Student: The target is the tail terminator from Caudoviricetes.

Target sequence: MTVSTIATGIAILQPHYPGVGIGTRFPNDPDPAVPRPDRFIRLSRAGGDRDPALDHPRIIVEFLDIDEVRGELDCYRGYDILAAAGGGGPYAGAWVTGWEGNTIAQFDDPDLPSHTRWQFSGHLHILTRS

Starting antibody Fv, heavy chain (HC) and light chain (LC), each numbered sequentially: VH: EVQLVESGGGLVQPGGSLRLSCAASEFSFDYKMMSWVRQAPGKGLEWVSVIIPKRLISYADSVKGRFTISRDNSKNTLYLQMNSLRAEDTGVYYCARAQAFALAYWGQGTLVTVSS VL: DIQMTQSPSSLSASVGDRVTITCQASQDIYIYLNWYQQKPGKAPKLLIFDASRLQTGVPSRFSASGSGTDFTFTISSLQPEDIATYYCHQNNRLTLTFGQGTRLEIK

Folding the sequences together gives this model.
């Protein structure tokens, strides 16, 4: 009960992207005092109102980058990092038992023309201890 | 534990063909980044080819058009089809699997000799 | 392609010495630089990834640092079992190039 799927995903990825912002919100409306990042990883939970966290929570991972080649490679790297996390932990208080990933694809955001967006989704298999 | 076993090496004449196989011991081992790396006698490591999930494939310039990497997930096996072989292709061919994008697991290698 | 240049090509040192090997990339590879050890007749072994992170089971006398184009690998106190050839390797691009190697011998 003390662990979120998103926090687990960030804990898995962050050591492989030092200095890169990883979070749930990309600043689409930049504050002049807070510049918009060139390179960002956005995680979100996929699905409706039902909570998939009791079985195999699904996440979406988006790689936003002004450098399209770096963004694509970051995406494939991130996929492999998640695939390798099985049997490991703790990540933000969770043990990861597996990863079932879906198709990697580019879906650019028309409201953010400066960045490419490479993404995938998948089911992160986690166990928690309370 | 991941174990990788290469096979299919041998003696072949220039211009010939050879197919290398790399069998993985773990069946939960799918969608991993896999690579072939070779080493000529007395020389350094030379990357040959990589395959990443969703069929992203890359080759060293020295083998483009002659070598083809592929995988069969149902057999948990990686392949390297080598055509139009040349003397400079002689060496030990290693299969490697990535963990977190680094080549963490290596097979023992299989020797390919290209000579008349 | 990204060219990886190691220095020195070979080196001889005594047990207990501090050993340093450098690797230079022809273009910026961020932190995506790995170090491998290869003993005679054996397959390579991953020691360090992401420029500075030790692979599980690798002794703490091995360390590395760097980012961008200049990278350094260090053995803090050389042991007899460290006789090997050491390679740097970049995975910033899909052309996964290796350095030419550094052969390390014990005096």
């Amino acid at each position: 009960m003390t662990v979120s799927t998103i926090a687990t995903g960030i804990a898995i990825l962050q050591p492989h992207y030092p200095g890169v912002g990883i979070g749930t919100r990309f600043p689409n409306d930049p504050d002049p005092a807070v510049p918009r990042p060139d390179r960002f990883i956005r995680l979100s939970r996929a699905g409706g109102d039902r909570d998939p966290a009791l079985d195999h929570p699904r996440i979406i991972v988006e790689f936003l980058d002004i450098d399209e080649v770096r963004g694509e490679l970051d995406c494939y790297r991130g996929y492999d990092i998640l695939a390798a996390a099985g049997g490991g932990g703790p990540y933000a208080g969770a043990w990861v038992t597996g990863w079932e990933g879906n198709t990697i694809a580019q879906f650019d955001d028309p409201d953010l023309p400066s960045h490419t967006r490479w993404q995938f989704s998948g089911h992160l298999h986690i166990l928690t201890r309370s | 534990e991941v174990q990788l076993v290469e096979s299919g090496g041998g003696l072949v004449q220039p211009g010939g063909s050879l197919r290398l196989s790399c069998a993985a011991s773990e069946f939960s081992f799918d969608y991993k980044m896999m690579s072939w790396v070779r080493q000529a006698p007395g020389k350094g490591l030379e990357w040959v080819s990589v395959i990443i999930p969703k069929r992203l494939i890359s080759y060293a310039d020295s083998v483009k058009g002659r070598f083809t990497i592929s995988r069969d997930n149902s057999k948990n096996t990686l392949y390297l089809q080598m055509n139009s072989l040349r003397a400079e292709d002689t060496g030990v061919y290693y299969c490697a699997r990535a963990q977190a994008f680094a080549l963490a697991y290596w097979g023992q290698g299989t020797l390919v000799t290209v000579s008349s | 392609d990204i060219q990886m240049t190691q220095s020195p090509s070979s080196l001889s040192a005594s047990v207990g010495d501090r050993v340093t090997i450098t690797c230079q990339a022809s273009q910026d590879i961020y932190i995506y630089l790995n170090w491998y050890q290869q003993k005679p007749g054996k397959a390579p072994k991953l020691l360090i990834f992401d420029a500075s992170r030790l692979q599980t089971g690798v002794p703490s006398r091995f360390s590395a640092s760097g980012s961008g184009t200049d990278f350094t690998f260090t053995i803090s106190s050389l042991q007899p079992e460290d006789i090997a050839t050491y390679y740097c390797h970049q995975n910033n691009r899909l052309t996964l190039t290796f350095g030419q190697g550094t052969r390390l011998e014990i005096k």

Tutor: Every structure and binding effect here is computed, not measured.

Student: What does LC D50->Q do in CDR-L2?

Tutor: It is predicted to diminish binding sharply. LC D50 hydrogen-bonds to target H16, and the mutant has no reliable pose. Glutamine is longer and uncharged, so reach or charge may matter. The aspartate stays.

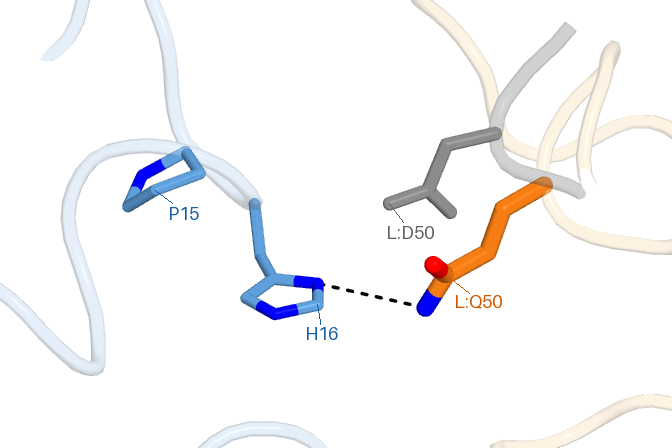
LC D50->Q near target P15 and H16, with the old side chain gray, the new one orange and target residues blue. In every panel, a dashed line is a polar contact in that particular model; some don't hold up in repeat predictions, and the text doesn't count them.

Student: And HC F101->D, in CDR-H3?

Tutor: Expected affinity falls steeply, so the parent sequence stands. The ring lies against target Y76 and R77, whereas aspartate leaves the docking uncertain. A small, charged group probably cannot replace that broad surface.

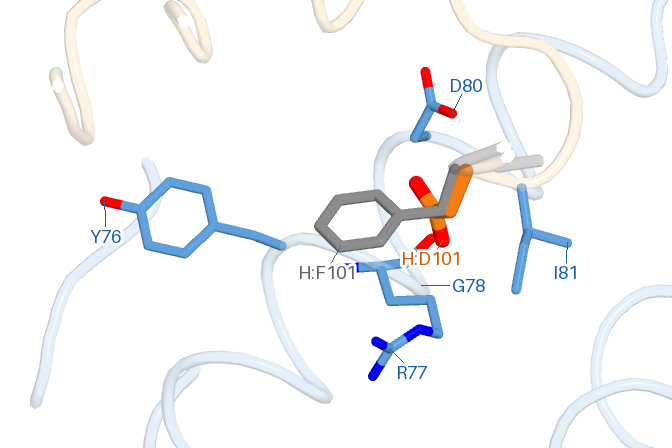
HC F101->D laid onto the parent's pose, near target Y76, R77 and D80.

Student: What about LC Y32->F, in CDR-L1?

Tutor: The modelled interface deteriorates badly, and we keep tyrosine. It hydrogen-bonds to the target's H16 backbone and rests against R77; with phenylalanine, no dependable pose emerges. Only the hydroxyl is removed, suggesting that its bond is important.

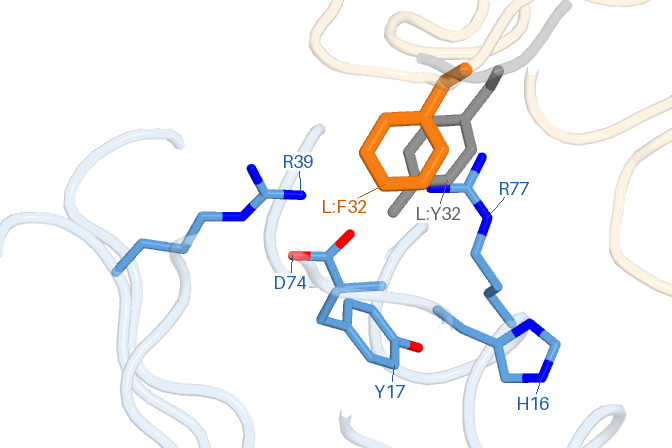
LC Y32->F near target H16 and R77.

Student: How does LC N92->D fare in CDR-L3?

Tutor: Predicted affinity decreases, so it is dropped. Both residues only graze target L73 and R77, and the contacts don't explain the decline.

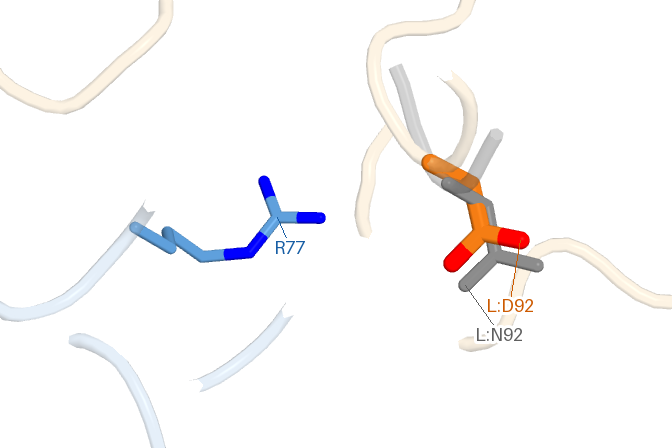
LC N92->D beside target R77.

Student: What happens with LC Y30->L, in CDR-L1?

Tutor: This mutation is expected to reduce affinity greatly and is discarded. The tyrosine touches target P18 and R39 and hydrogen-bonds to the P18 backbone. The mutant cannot be placed with confidence, perhaps because a branched, nonpolar side chain fits poorly there.

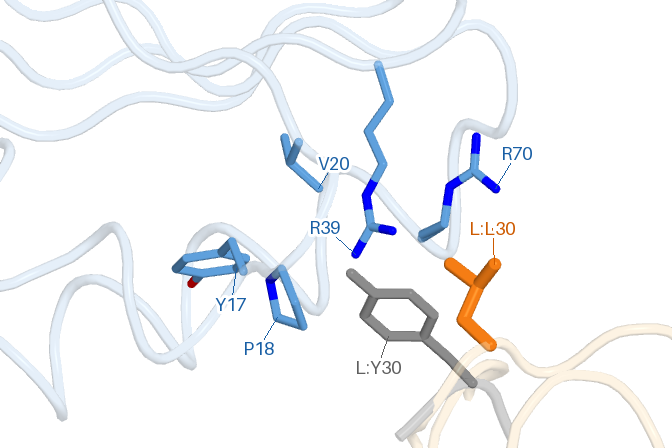
LC Y30->L near target Y17, P18 and R39.

Student: And HC K32->R, in CDR-H1?

Tutor: It is predicted to boost binding, and the mutant becomes the parent sequence. Both side chains only brush target D80 and A83. Arginine offers more hydrogen-bond donors toward a carboxylate, but the contacts show no clear cause.

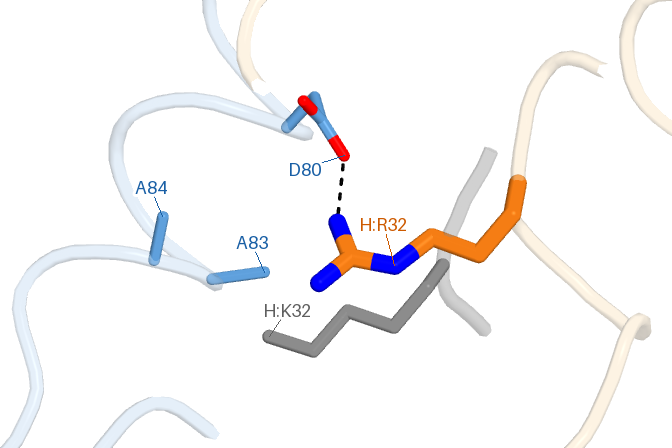
HC K32->R near target D80, A83 and A84.

Student: What does HC F101->E do?

Tutor: Predicted affinity drops dramatically, so phenylalanine remains. Its contacts with target Y76 and R77 give way to an unreliable pose. Both acids fare poorly despite the nearby arginine, suggesting that this site favors a ring over an opposite charge.

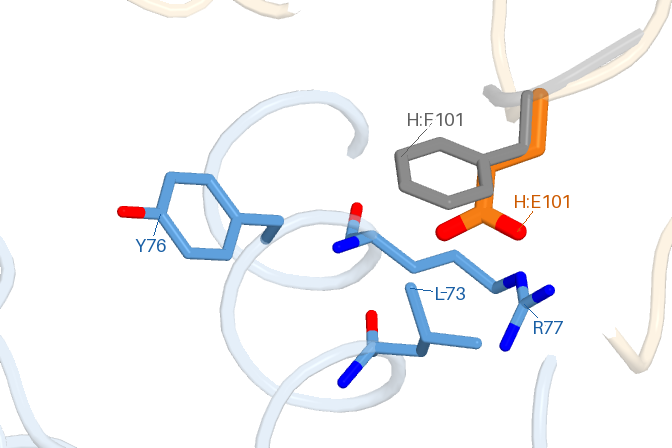
HC F101->E laid onto the parent's pose, near target L73, Y76 and R77.

Student: What about HC P53->S in CDR-H2 together with LC Y30->S?

Tutor: The modelled interface improves, and both are carried forward. HC P53 had no stable contact, while the serine meets target Y76. LC S30 merely skims target P18, giving up the tyrosine's backbone hydrogen bond and contacts with Y17 and R39. Elsewhere, HC Y31 gains target Y76, T103 and I104, and LC R93 leaves V69. Neither mutation can be credited alone, but tyrosine at LC 30 is evidently dispensable in this combination.

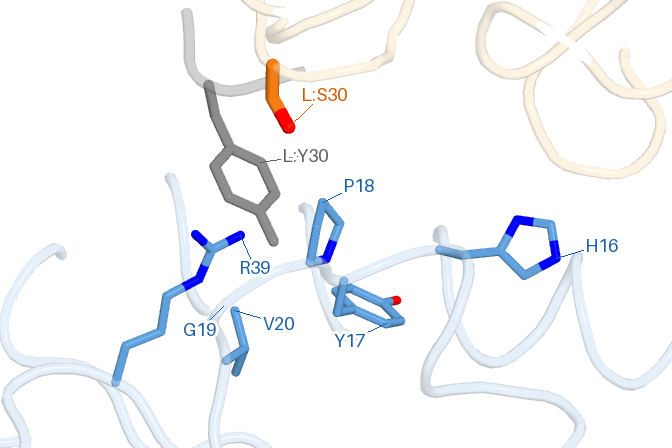
LC Y30->S near target Y17, P18 and R39.

Student: And HC A100->V, in CDR-H3?

Tutor: Predicted affinity holds about level, so alanine stays. Valine keeps the backbone hydrogen bond to target D80 and reaches I81, while LC R53 meets H16. However, backbone bonds from HC F101 to D80 and LC N92 to R77 disappear, possibly offsetting the gains.

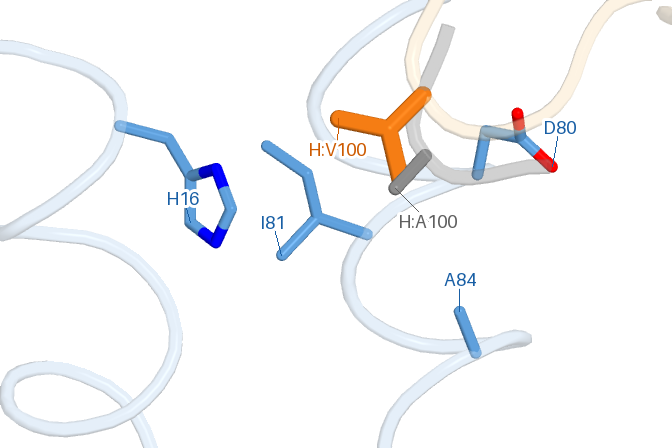
HC A100->V near target D80, I81 and A84.

Student: How does HC I52->V fare in CDR-H2?

Tutor: The modelled interface is about as good, and the parent sequence stands. Either side chain leans on target Y76, so the extra carbon seems unnecessary. HC L56 loses Y76, while HC S53 gains a hydrogen bond to E72, HC F101 reaches L73 and LC R53 meets H16.

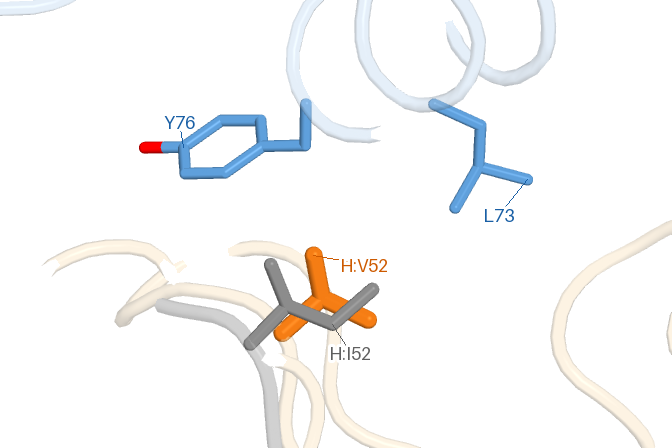
HC I52->V near target L73 and Y76.

Student: What about the framework mutation LC F49->M?

Tutor: Little change in affinity is expected, and it is not kept. Phenylalanine is only at the fringe of target H16, and methionine makes no lasting contact, so there was probably little to lose.

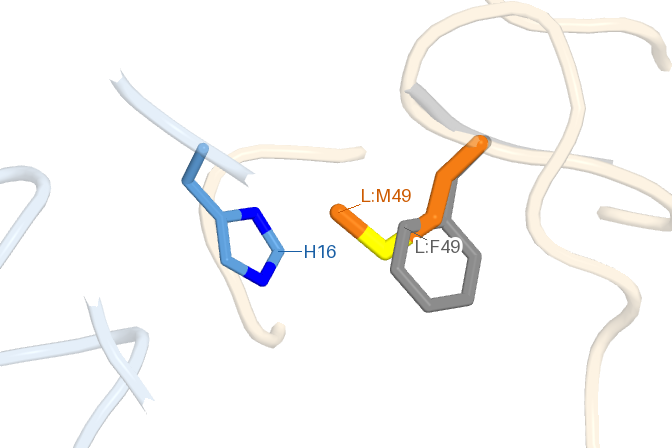
LC F49->M near target H16.

Student: And HC F101->W?

Tutor: Predicted binding is essentially unchanged, so phenylalanine stays. Tryptophan retains target Y76, R77 and the backbone hydrogen bond to D80, and adds contact with L73 and D80. HC A100 reaches I81, LC R53 bonds to H16, and LC R93 moves away from the like-charged R70, but HC S53 loses Y76. Either aromatic ring appears to serve.

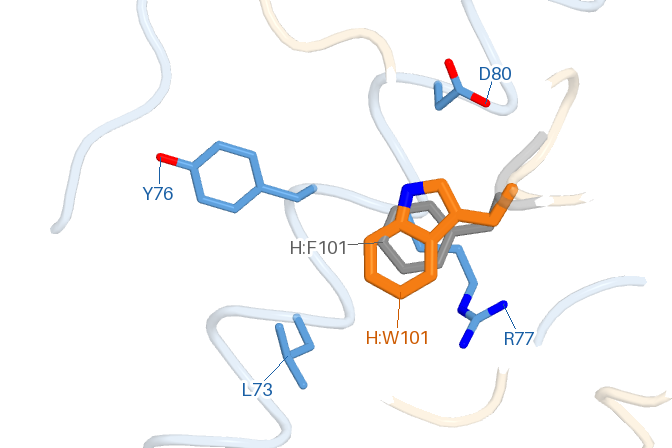
HC F101->W near target L73, Y76, R77 and D80.

Student: What does HC Q99->G do in CDR-H3?

Tutor: It is expected to enhance affinity, giving a new parent sequence. Glutamine touched target A84, whereas glycine has no persistent contact. HC Y31 now hydrogen-bonds to target T103 and HC S53 to E72, and LC R53 meets H16. HC L56 loses Y76, and backbone bonds from HC A100 to D80 and LC N92 to R77 go. Glycine's flexibility may let the loops settle differently.

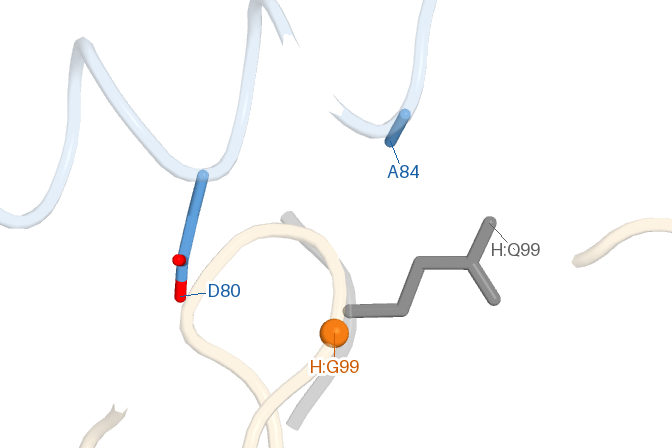
HC Q99->G near target D80 and A84.

Student: And HC A100->G?

Tutor: Predicted affinity scarcely moves, so alanine is retained. It lightly touches target D80, I81 and A84, while glycine restores the backbone hydrogen bond to D80. HC F101 gains L73, and LC L94 loses V69. As with valine, side-chain size seems to matter little.

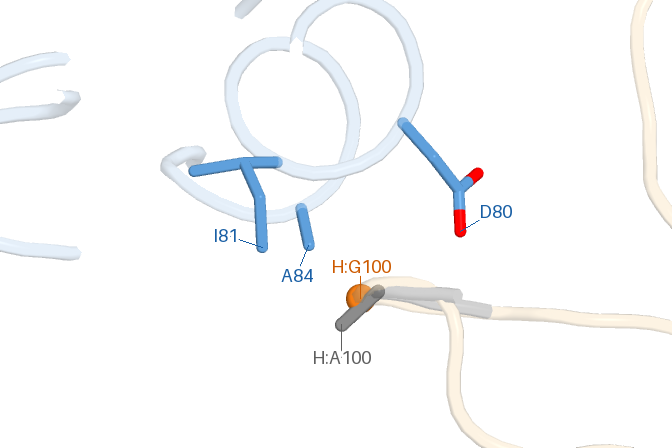
HC A100->G near target D80, I81 and A84.

Student: What happens with HC R55->Y, in CDR-H2?

Tutor: The modelled interface deteriorates severely, and arginine stays. It forms a salt bridge with target E72 and lies against W118. Tyrosine holds neither, and HC L56 also loses L73. A long, positive side chain probably suits this pairing of an acid and an aromatic ring.

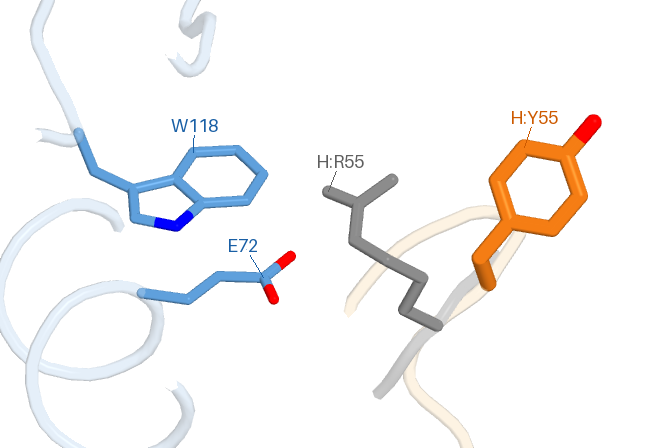
HC R55->Y near target E72 and W118.

Student: And LC D50->I?

Tutor: It is predicted to diminish binding drastically and is not adopted. Isoleucine's side chain cannot replace the hydrogen bond to target H16, and the pose becomes uncertain. Since polar glutamine fares badly too, a short carboxylate seems preferred.

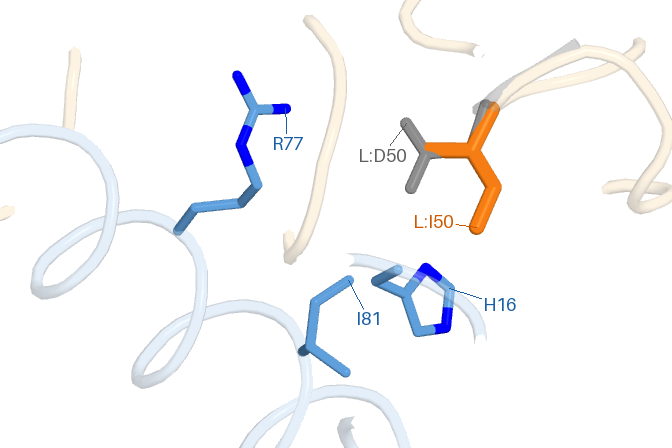
LC D50->I laid onto the parent's pose, near target H16, R77 and I81.

Student: Which design is best overall?

Tutor: The one carrying HC K32->R, HC P53->S, HC Q99->G and LC Y30->S. Its predicted affinity is far above the starting design's, and its interface is modelled with confidence.

Final sequence: VH: EVQLVESGGGLVQPGGSLRLSCAASEFSFDYRMMSWVRQAPGKGLEWVSVIISKRLISYADSVKGRFTISRDNSKNTLYLQMNSLRAEDTGVYYCARAGAFALAYWGQGTLVTVSS VL: DIQMTQSPSSLSASVGDRVTITCQASQDISIYLNWYQQKPGKAPKLLIFDASRLQTGVPSRFSASGSGTDFTFTISSLQPEDIATYYCHQNNRLTLTFGQGTRLEIK

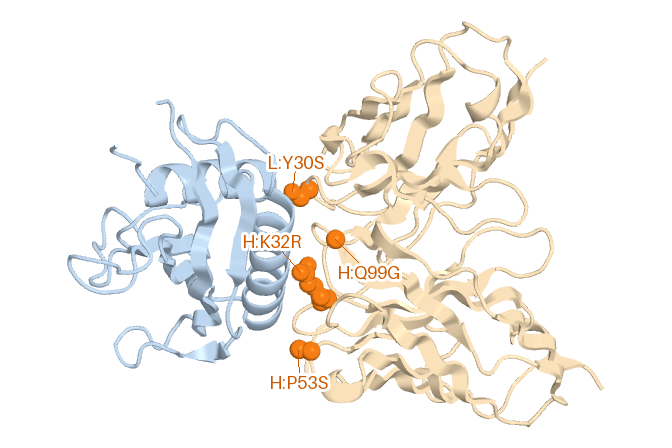
The final complex, with the target pale blue, the binder pale orange and side chains that differ from the start as orange spheres.

Student: What does this target want from a binder?

Tutor: The predictions favor an aromatic ring at HC 101 against target Y76, R77 and D80, with arginines at HC 55 and HC 32 forming salt bridges to E72 and D80. At target H16, they favor hydrogen bonds from aspartate at LC 50 and, to the backbone, tyrosine at LC 32. Glycine is preferred to glutamine at HC 99, and the serines at HC 53 and LC 30 are favored as a pair.

Other modelled contacts were never tested directly: HC Y31 covers target Y76, Y79, T103 and I104, LC N91 makes a backbone hydrogen bond to R77, LC R93 pairs with D67, and leucines at HC 56 and LC 94 flank L73.

HC 52, HC 100 and LC 49 tolerate the mutations tried. The predictions argue against acids at HC 101, aspartate at LC 92, leucine at LC 30, tyrosine at HC 55, and giving up either the LC D50 carboxylate or the LC Y32 hydroxyl.